Side-chain changes in a nanobody against an actinomycete acyl carrier protein

The target, an acyl carrier protein from Actinomycetes: MTQVMSNRMNELREVVAEVLEVEPEEITETSHFVDDHDADSLRAIEILARLEKMYKIEIPQTELPKMENLRAVHDVVKQYAGWQD

The starting binder, a nanobody (VHH): EVQVVESGGGLVQPGGSLRLSCAASGFSSGFMILLMAWYRQAPGNQHERVAIIDYKGNSVYRDSVKGRFTISRDNAKNTGYLQMNSLKSEDTAVYYCATYLIQRRDESENYEYWGQGTQVTVSS

The two are predicted to dock like this:
Amino acid sequence: MTQVMSNRMNELREVVAEVLEVEPEEITETSHFVDDHDADSLRAIEILARLEKMYKIEIPQTELPKMENLRAVHDVVKQYAGWQD
Amino acid sequence: EVQVVESGGGLVQPGGSLRLSCAASGFSSGFMILLMAWYRQAPGNQHERVAIIDYKGNSVYRDSVKGRFTISRDNAKNTGYLQMNSLKSEDTAVYYCATYLIQRRDESENYEYWGQGTQVTVSS
Repeated sequence: MTQVMSNRMNELREVVAEVLEVEPEEITETSHFVDDHDADSLRAIEILARLEKMYKIEIPQTELPKMENLRAVHDVVKQYAGWQD
Repeated sequence: EVQVVESGGGLVQPGGSLRLSCAASGFSSGFMILLMAWYRQAPGNQHERVAIIDYKGNSVYRDSVKGRFTISRDNAKNTGYLQMNSLKSEDTAVYYCATYLIQRRDESENYEYWGQGTQVTVSS
């Protein structure tokens, strides 16, 4: 288990939790933002914009439909930020 | 002092149109508007998010307004707009603009400012 991957997942969890107005402990990697956390579907663009500024990347809007849970958010950010596993 | 001012509300018949404006001012050039969002609230209800536009112009909409409302922004004027077409009685509400400011530097400070709201009434 790499410490860098855990820290990055926790960073993403904190941003998502803030946007969804839930506690970070309520979010699992696969819990669905809309179905499991009562998220408004509009919250995905807020998450995307915050992550773009945090990591200084640009994520195409076409990725928004994929960003339905924390794992998917991680995979999208990894792709555009060039994170190595 | 940061100010957010909505305008453009009014009384219209069903099927009519209105264009709302949201002007943000009173912040230094070290900040930018990350997101502009329109919310609305009918009496006795909670705020509901209507539309959001990010700094690049990407926008998303509540399902009930898709195809009828268009959000836009003019970054040079720090102003956002909500074009509302084909208005229905269920669109009657006070509409609020929320702006989310962030420093242009790497610092992750962000600040949320709301306007006082503008009334939209759709009735025959």

The site is mostly helical. The target's L42, I45, L48 and A49 form a hydrophobic patch, with D40, R43 and E46 toward one end and R50, E52, K53 and E58 toward the other. The starting nanobody meets it through CDR2, part of CDR1 and framework residue R49. Numbering is sequential along each chain, with no antibody scheme applied.

All structures and binding effects here are computed, and nothing has been measured. Each variant makes one change to the template, meaning the best binder so far.

V60->E, in CDR2, comes out behind the starting design in the prediction. The valine rests against the target's L42 and I45, and with glutamate the complex cannot be modelled reliably. A likely reason is the cost of bringing a charged group, which prefers water, up against hydrophobic side chains.

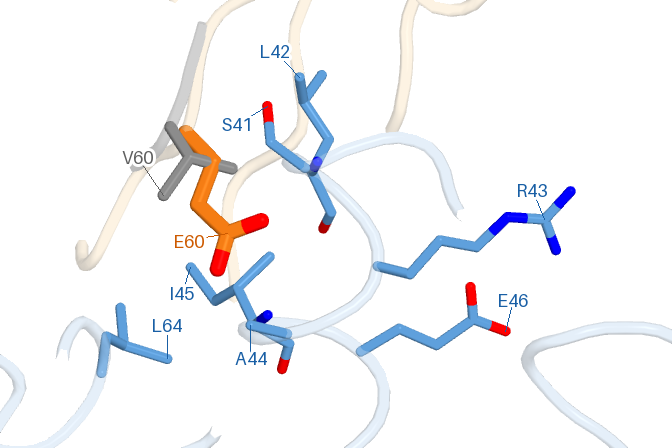
V60->E laid onto the template's pose near target L42, I45 and E46, with the old side chain gray, the new one orange and target residues blue. Each close-up shows one of several predicted models, with close polar atoms joined by dashes; some don't hold up in repeat predictions, and the text doesn't count them.

With K56->M, also in CDR2, computed binding goes down sharply. The lysine forms a salt bridge with the target's E52. Methionine has a similar reach but no charge, so losing that pairing is the probable cause, although this variant's placement is too uncertain to show its contacts.

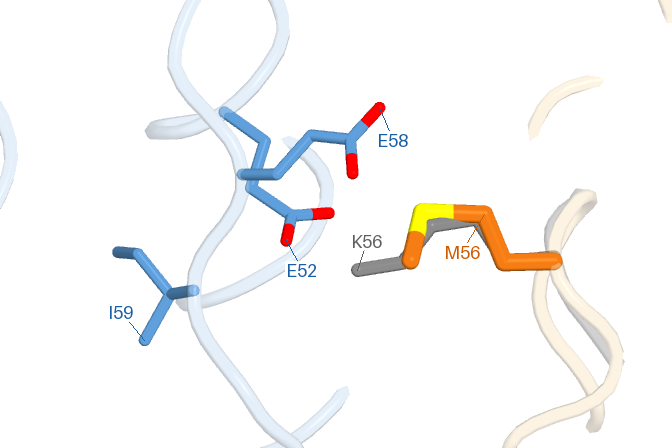
K56->M overlaid on the template's pose, beside target E52, E58 and I59.

I52->L is predicted to impair binding. This CDR2 isoleucine lies against the target's L42 and I45, and no dependable arrangement emerges for leucine. Since the two are equal in size and similarly hydrophobic, the patch seems sensitive to where the side chain branches.

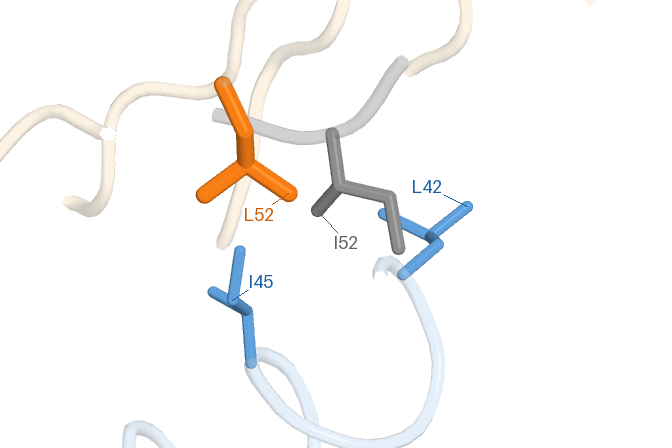
I52->L with target L42 and I45.

In CDR1, L34->F is expected to reduce affinity. The leucine nestles among the target's A49, R50 and K53, where the long stems of the basic residues offer nonpolar surface. A rigid ring may fit there less well, but the modelled complex is too doubtful to confirm that.

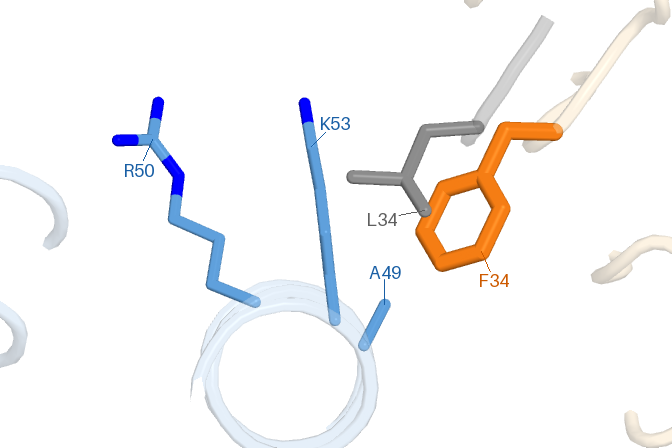
L34->F with target A49, R50 and K53.

Back in CDR2, Y55->I lowers computed binding. Tyrosine hydrogen-bonds to the target's E52 and leans on its K53. Where isoleucine would sit is unresolved, but its side chain cannot make that hydrogen bond, which plausibly accounts for the loss.

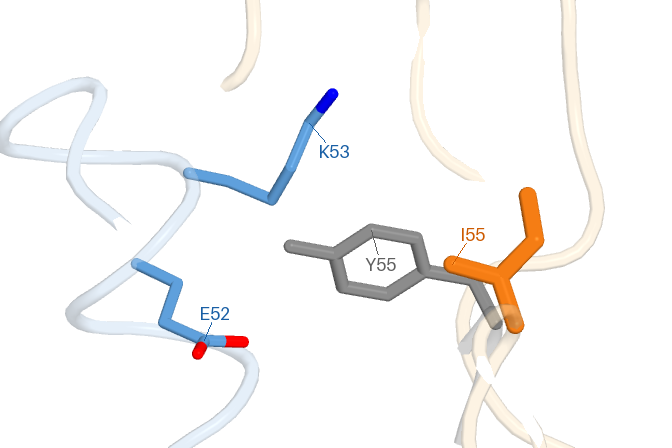
Y55->I superimposed on the template's pose, next to target E52 and K53.

N58->R comes out ahead in the prediction. The CDR2 asparagine touches only the target's Q61. Arginine keeps that contact, reaches target L48, forms a salt bridge with E52 and hydrogen-bonds to the backbone of I59. Elsewhere, binder R49 gains contact with target D40, while binder D54 loses touch with target I45. Arginine appears to suit this spot because its stem can cover hydrophobic surface while its charged tip finds polar partners. This variant becomes the template.

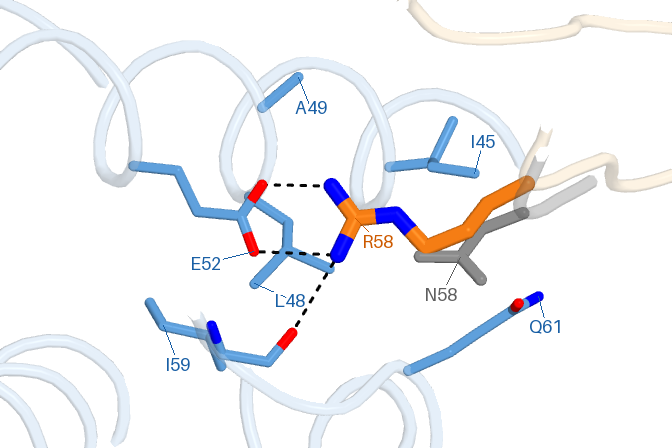
N58->R among target L48, E52, I59 and Q61.

Against the new template, M32->Y in CDR1 is predicted to impair binding. Methionine contacts the target's K53, and tyrosine does the same while adding a hydrogen bond to it. Binder R49 loses its contact with target D40, but the contacts give no clear explanation. An added hydrogen bond need not be a net gain, and M32 stays.

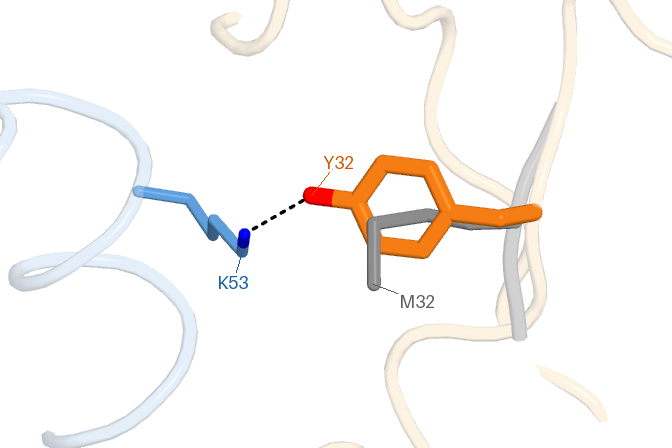
M32->Y beside target K53.

Computed binding goes down with Y55->W. Both rings lie against the target's A49 and K53, but tryptophan lacks tyrosine's hydrogen bond to target E52. Taken with the isoleucine variant, this suggests that the hydroxyl matters and that hydrophobic bulk cannot replace it.

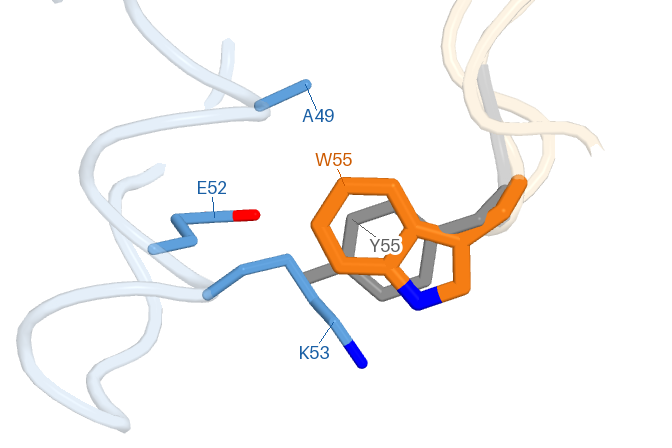
Y55->W with target A49, E52 and K53.

V60->A is expected to enhance affinity greatly. Where valine touches the target's L42 and I45, alanine touches its S41 and L42. Other parts of the binder respond: D54 now meets target I45 and A49 and is no longer close to the like-charged E52, and I102 in CDR3 reaches target K53. The smaller side chain may let the whole nanobody settle into a better fit. A60 joins R58 in the template.

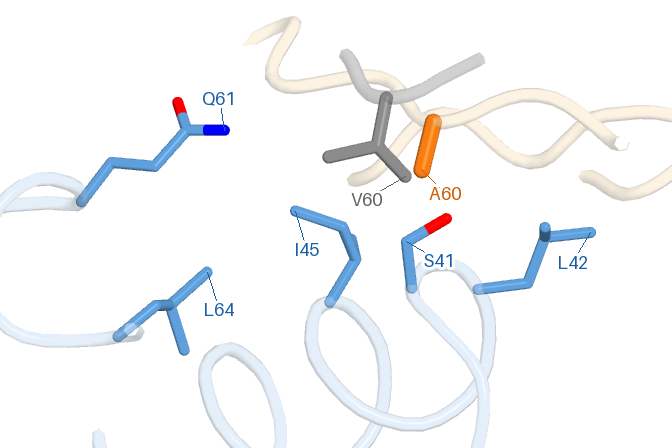
V60->A near target S41, L42 and I45.

D54->I, in CDR2, falls far behind in the prediction. Isoleucine contacts the target's I45 and A49 just as aspartate does, while binder R58 loses its contact with target L48. That hardly explains so large a drop, especially beside nonpolar neighbors. Aspartate may help shape the CDR2 turn, as it often does in loops.

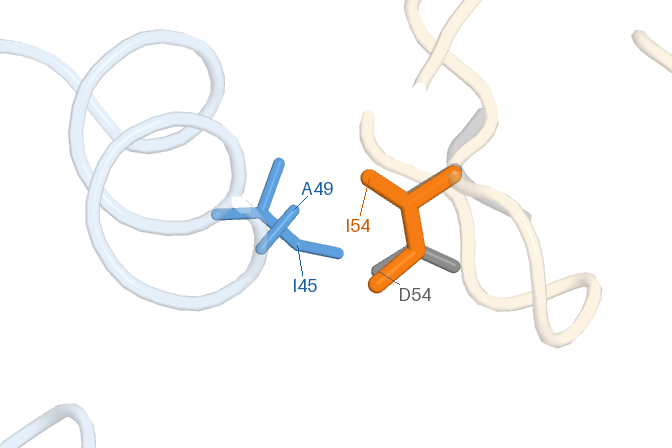
D54->I against target I45 and A49.

L35->F leaves computed binding about the same. Either side chain at this CDR1 position rests on the target's E46. Binder Y100 gains contact and a hydrogen bond with target R50, while binder R58 loses its hydrogen bond to the backbone of target I59. These effects may cancel, and the template keeps leucine.

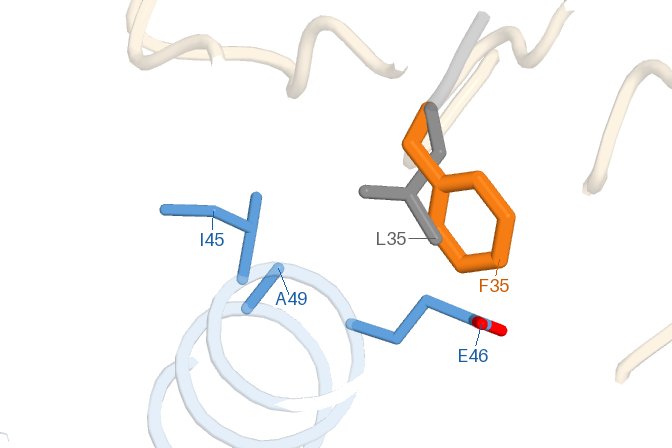
L35->F with target I45, E46 and A49.

A60->P is expected to reduce affinity. Proline retains alanine's contacts with the target's S41 and L42 and adds I45. Binder R58 also meets target I45, but gives up its hydrogen bond to the I59 backbone. Proline's extra bulk or constrained backbone may shift CDR2 from its preferred seat.

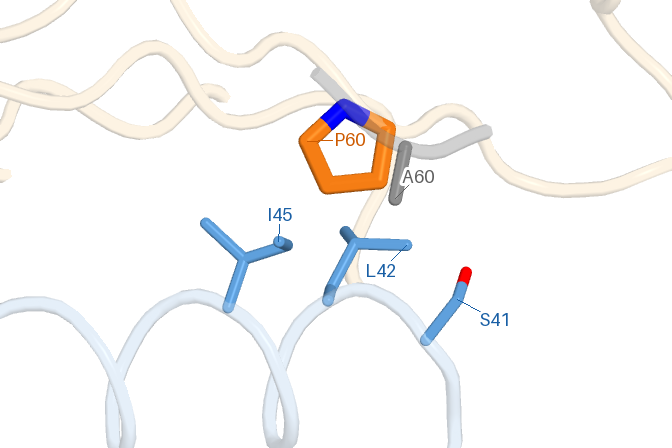
A60->P beside target S41, L42 and I45.

D54->W is predicted to impair binding severely. Aspartate sits against the target's I45 and A49, whereas the tryptophan variant has no trustworthy placement. As with isoleucine, a larger hydrophobic residue may crowd the helix or remove a polar group that the loop needs.

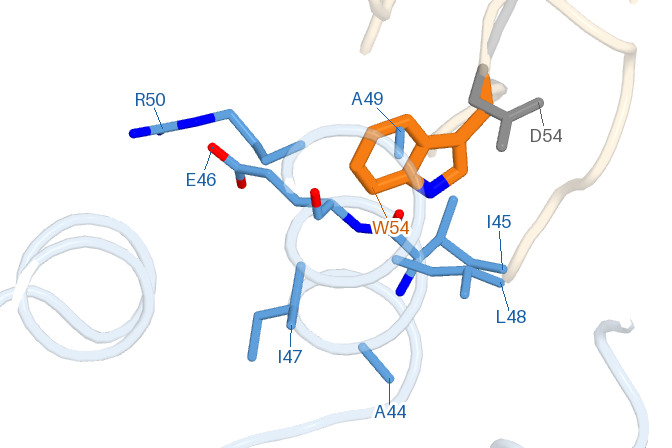
D54->W laid onto the template's pose, along target residues A44 to R50.

In CDR3, Y100->T raises computed binding. Tyrosine only grazes the target's E46, and threonine makes no lasting contact with the target. The other difference is that binder R49 leaves target L42, so the contacts do not explain the gain. An indirect effect on CDR3 shape is possible. T100 is carried into the template.

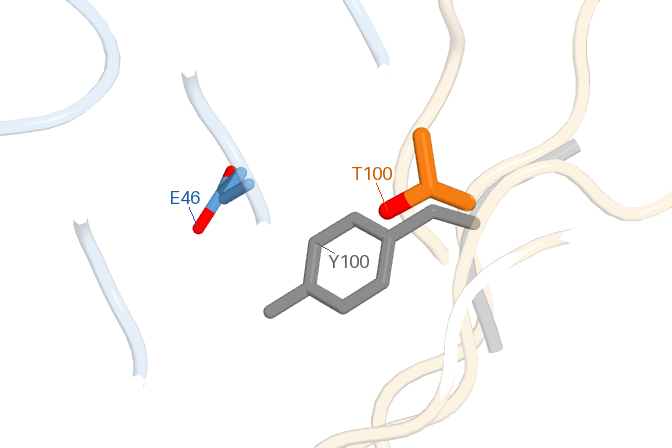
Y100->T with target E46.

I52->M comes out behind in the prediction. Methionine keeps the contact with the target's L42 but trades its I45 for E46, and binder R49 returns to target L42. With leucine also behind, the likely lesson is that isoleucine's compact, beta-branched shape fits this patch particularly well.

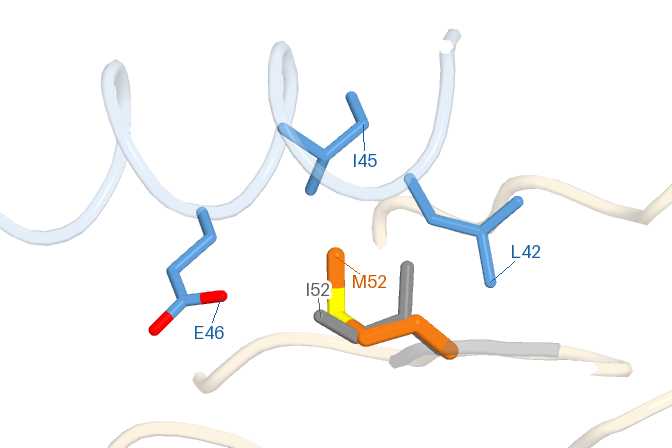
I52->M near target L42, I45 and E46.

With A60->H, computed binding drops steeply. Histidine touches the target's L42 and I45, as valine does, and loses alanine's contact with S41. Binder R49 again meets target L42. The ring probably takes up room that the nanobody needs for a close approach, so alanine stays.

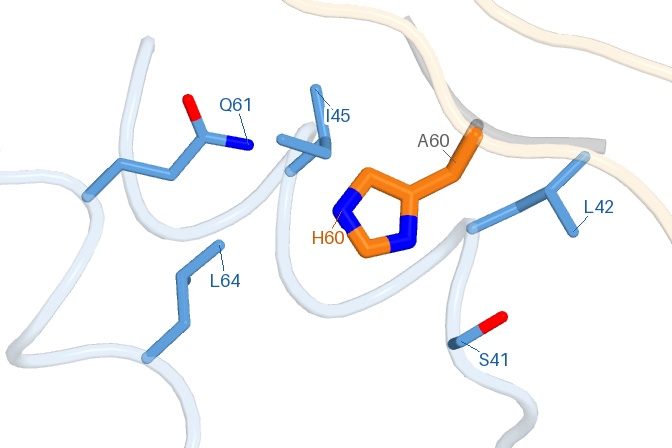
A60->H among target S41, L42, I45, Q61 and L64.

The best design overall combines N58->R, V60->A and Y100->T. It comes out far ahead of the start in the prediction, and its interface is modelled with confidence.

Its sequence: EVQVVESGGGLVQPGGSLRLSCAASGFSSGFMILLMAWYRQAPGNQHERVAIIDYKGRSAYRDSVKGRFTISRDNAKNTGYLQMNSLKSEDTAVYYCATTLIQRRDESENYEYWGQGTQVTVSS

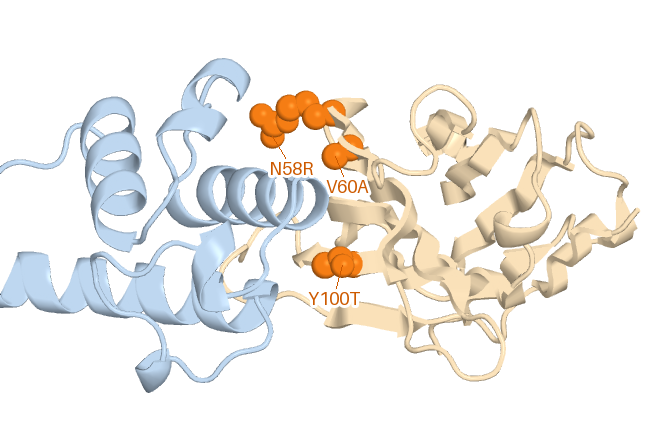
The whole final complex, with the target pale blue, the binder pale orange and the side chains that differ from the start as orange spheres.

For this target, the predictions favor an interface carried by CDR2, with positive charge and hydrogen-bond donors gathered around the target's E52. Binder K56 pairs with target E52 and E58, binder R58 pairs with E52 while reaching target L48 and the I59 backbone, and binder Y55 offers E52 its hydroxyl. Over the hydrophobic patch, fit seems to count for more than bulk: the preferred binder residues are isoleucine at 52, aspartate at 54 and a small alanine at 60.

Around that core, the predictions favor the binder's aliphatic M32 and L34 against target K53, accept leucine or phenylalanine at 35, and prefer threonine to tyrosine at 100. In the final model, binder R49 also forms a salt bridge with target D40, and binder E107 pairs with the target's K53 and K56, though no variant tests either position. The changes to avoid, by these predictions, are removing the binder's charge at 56, placing large hydrophobic residues at 54, putting bulk or negative charge at 60, giving up the tyrosine at 55, reshaping 52, and adding aromatic rings at 32 or 34.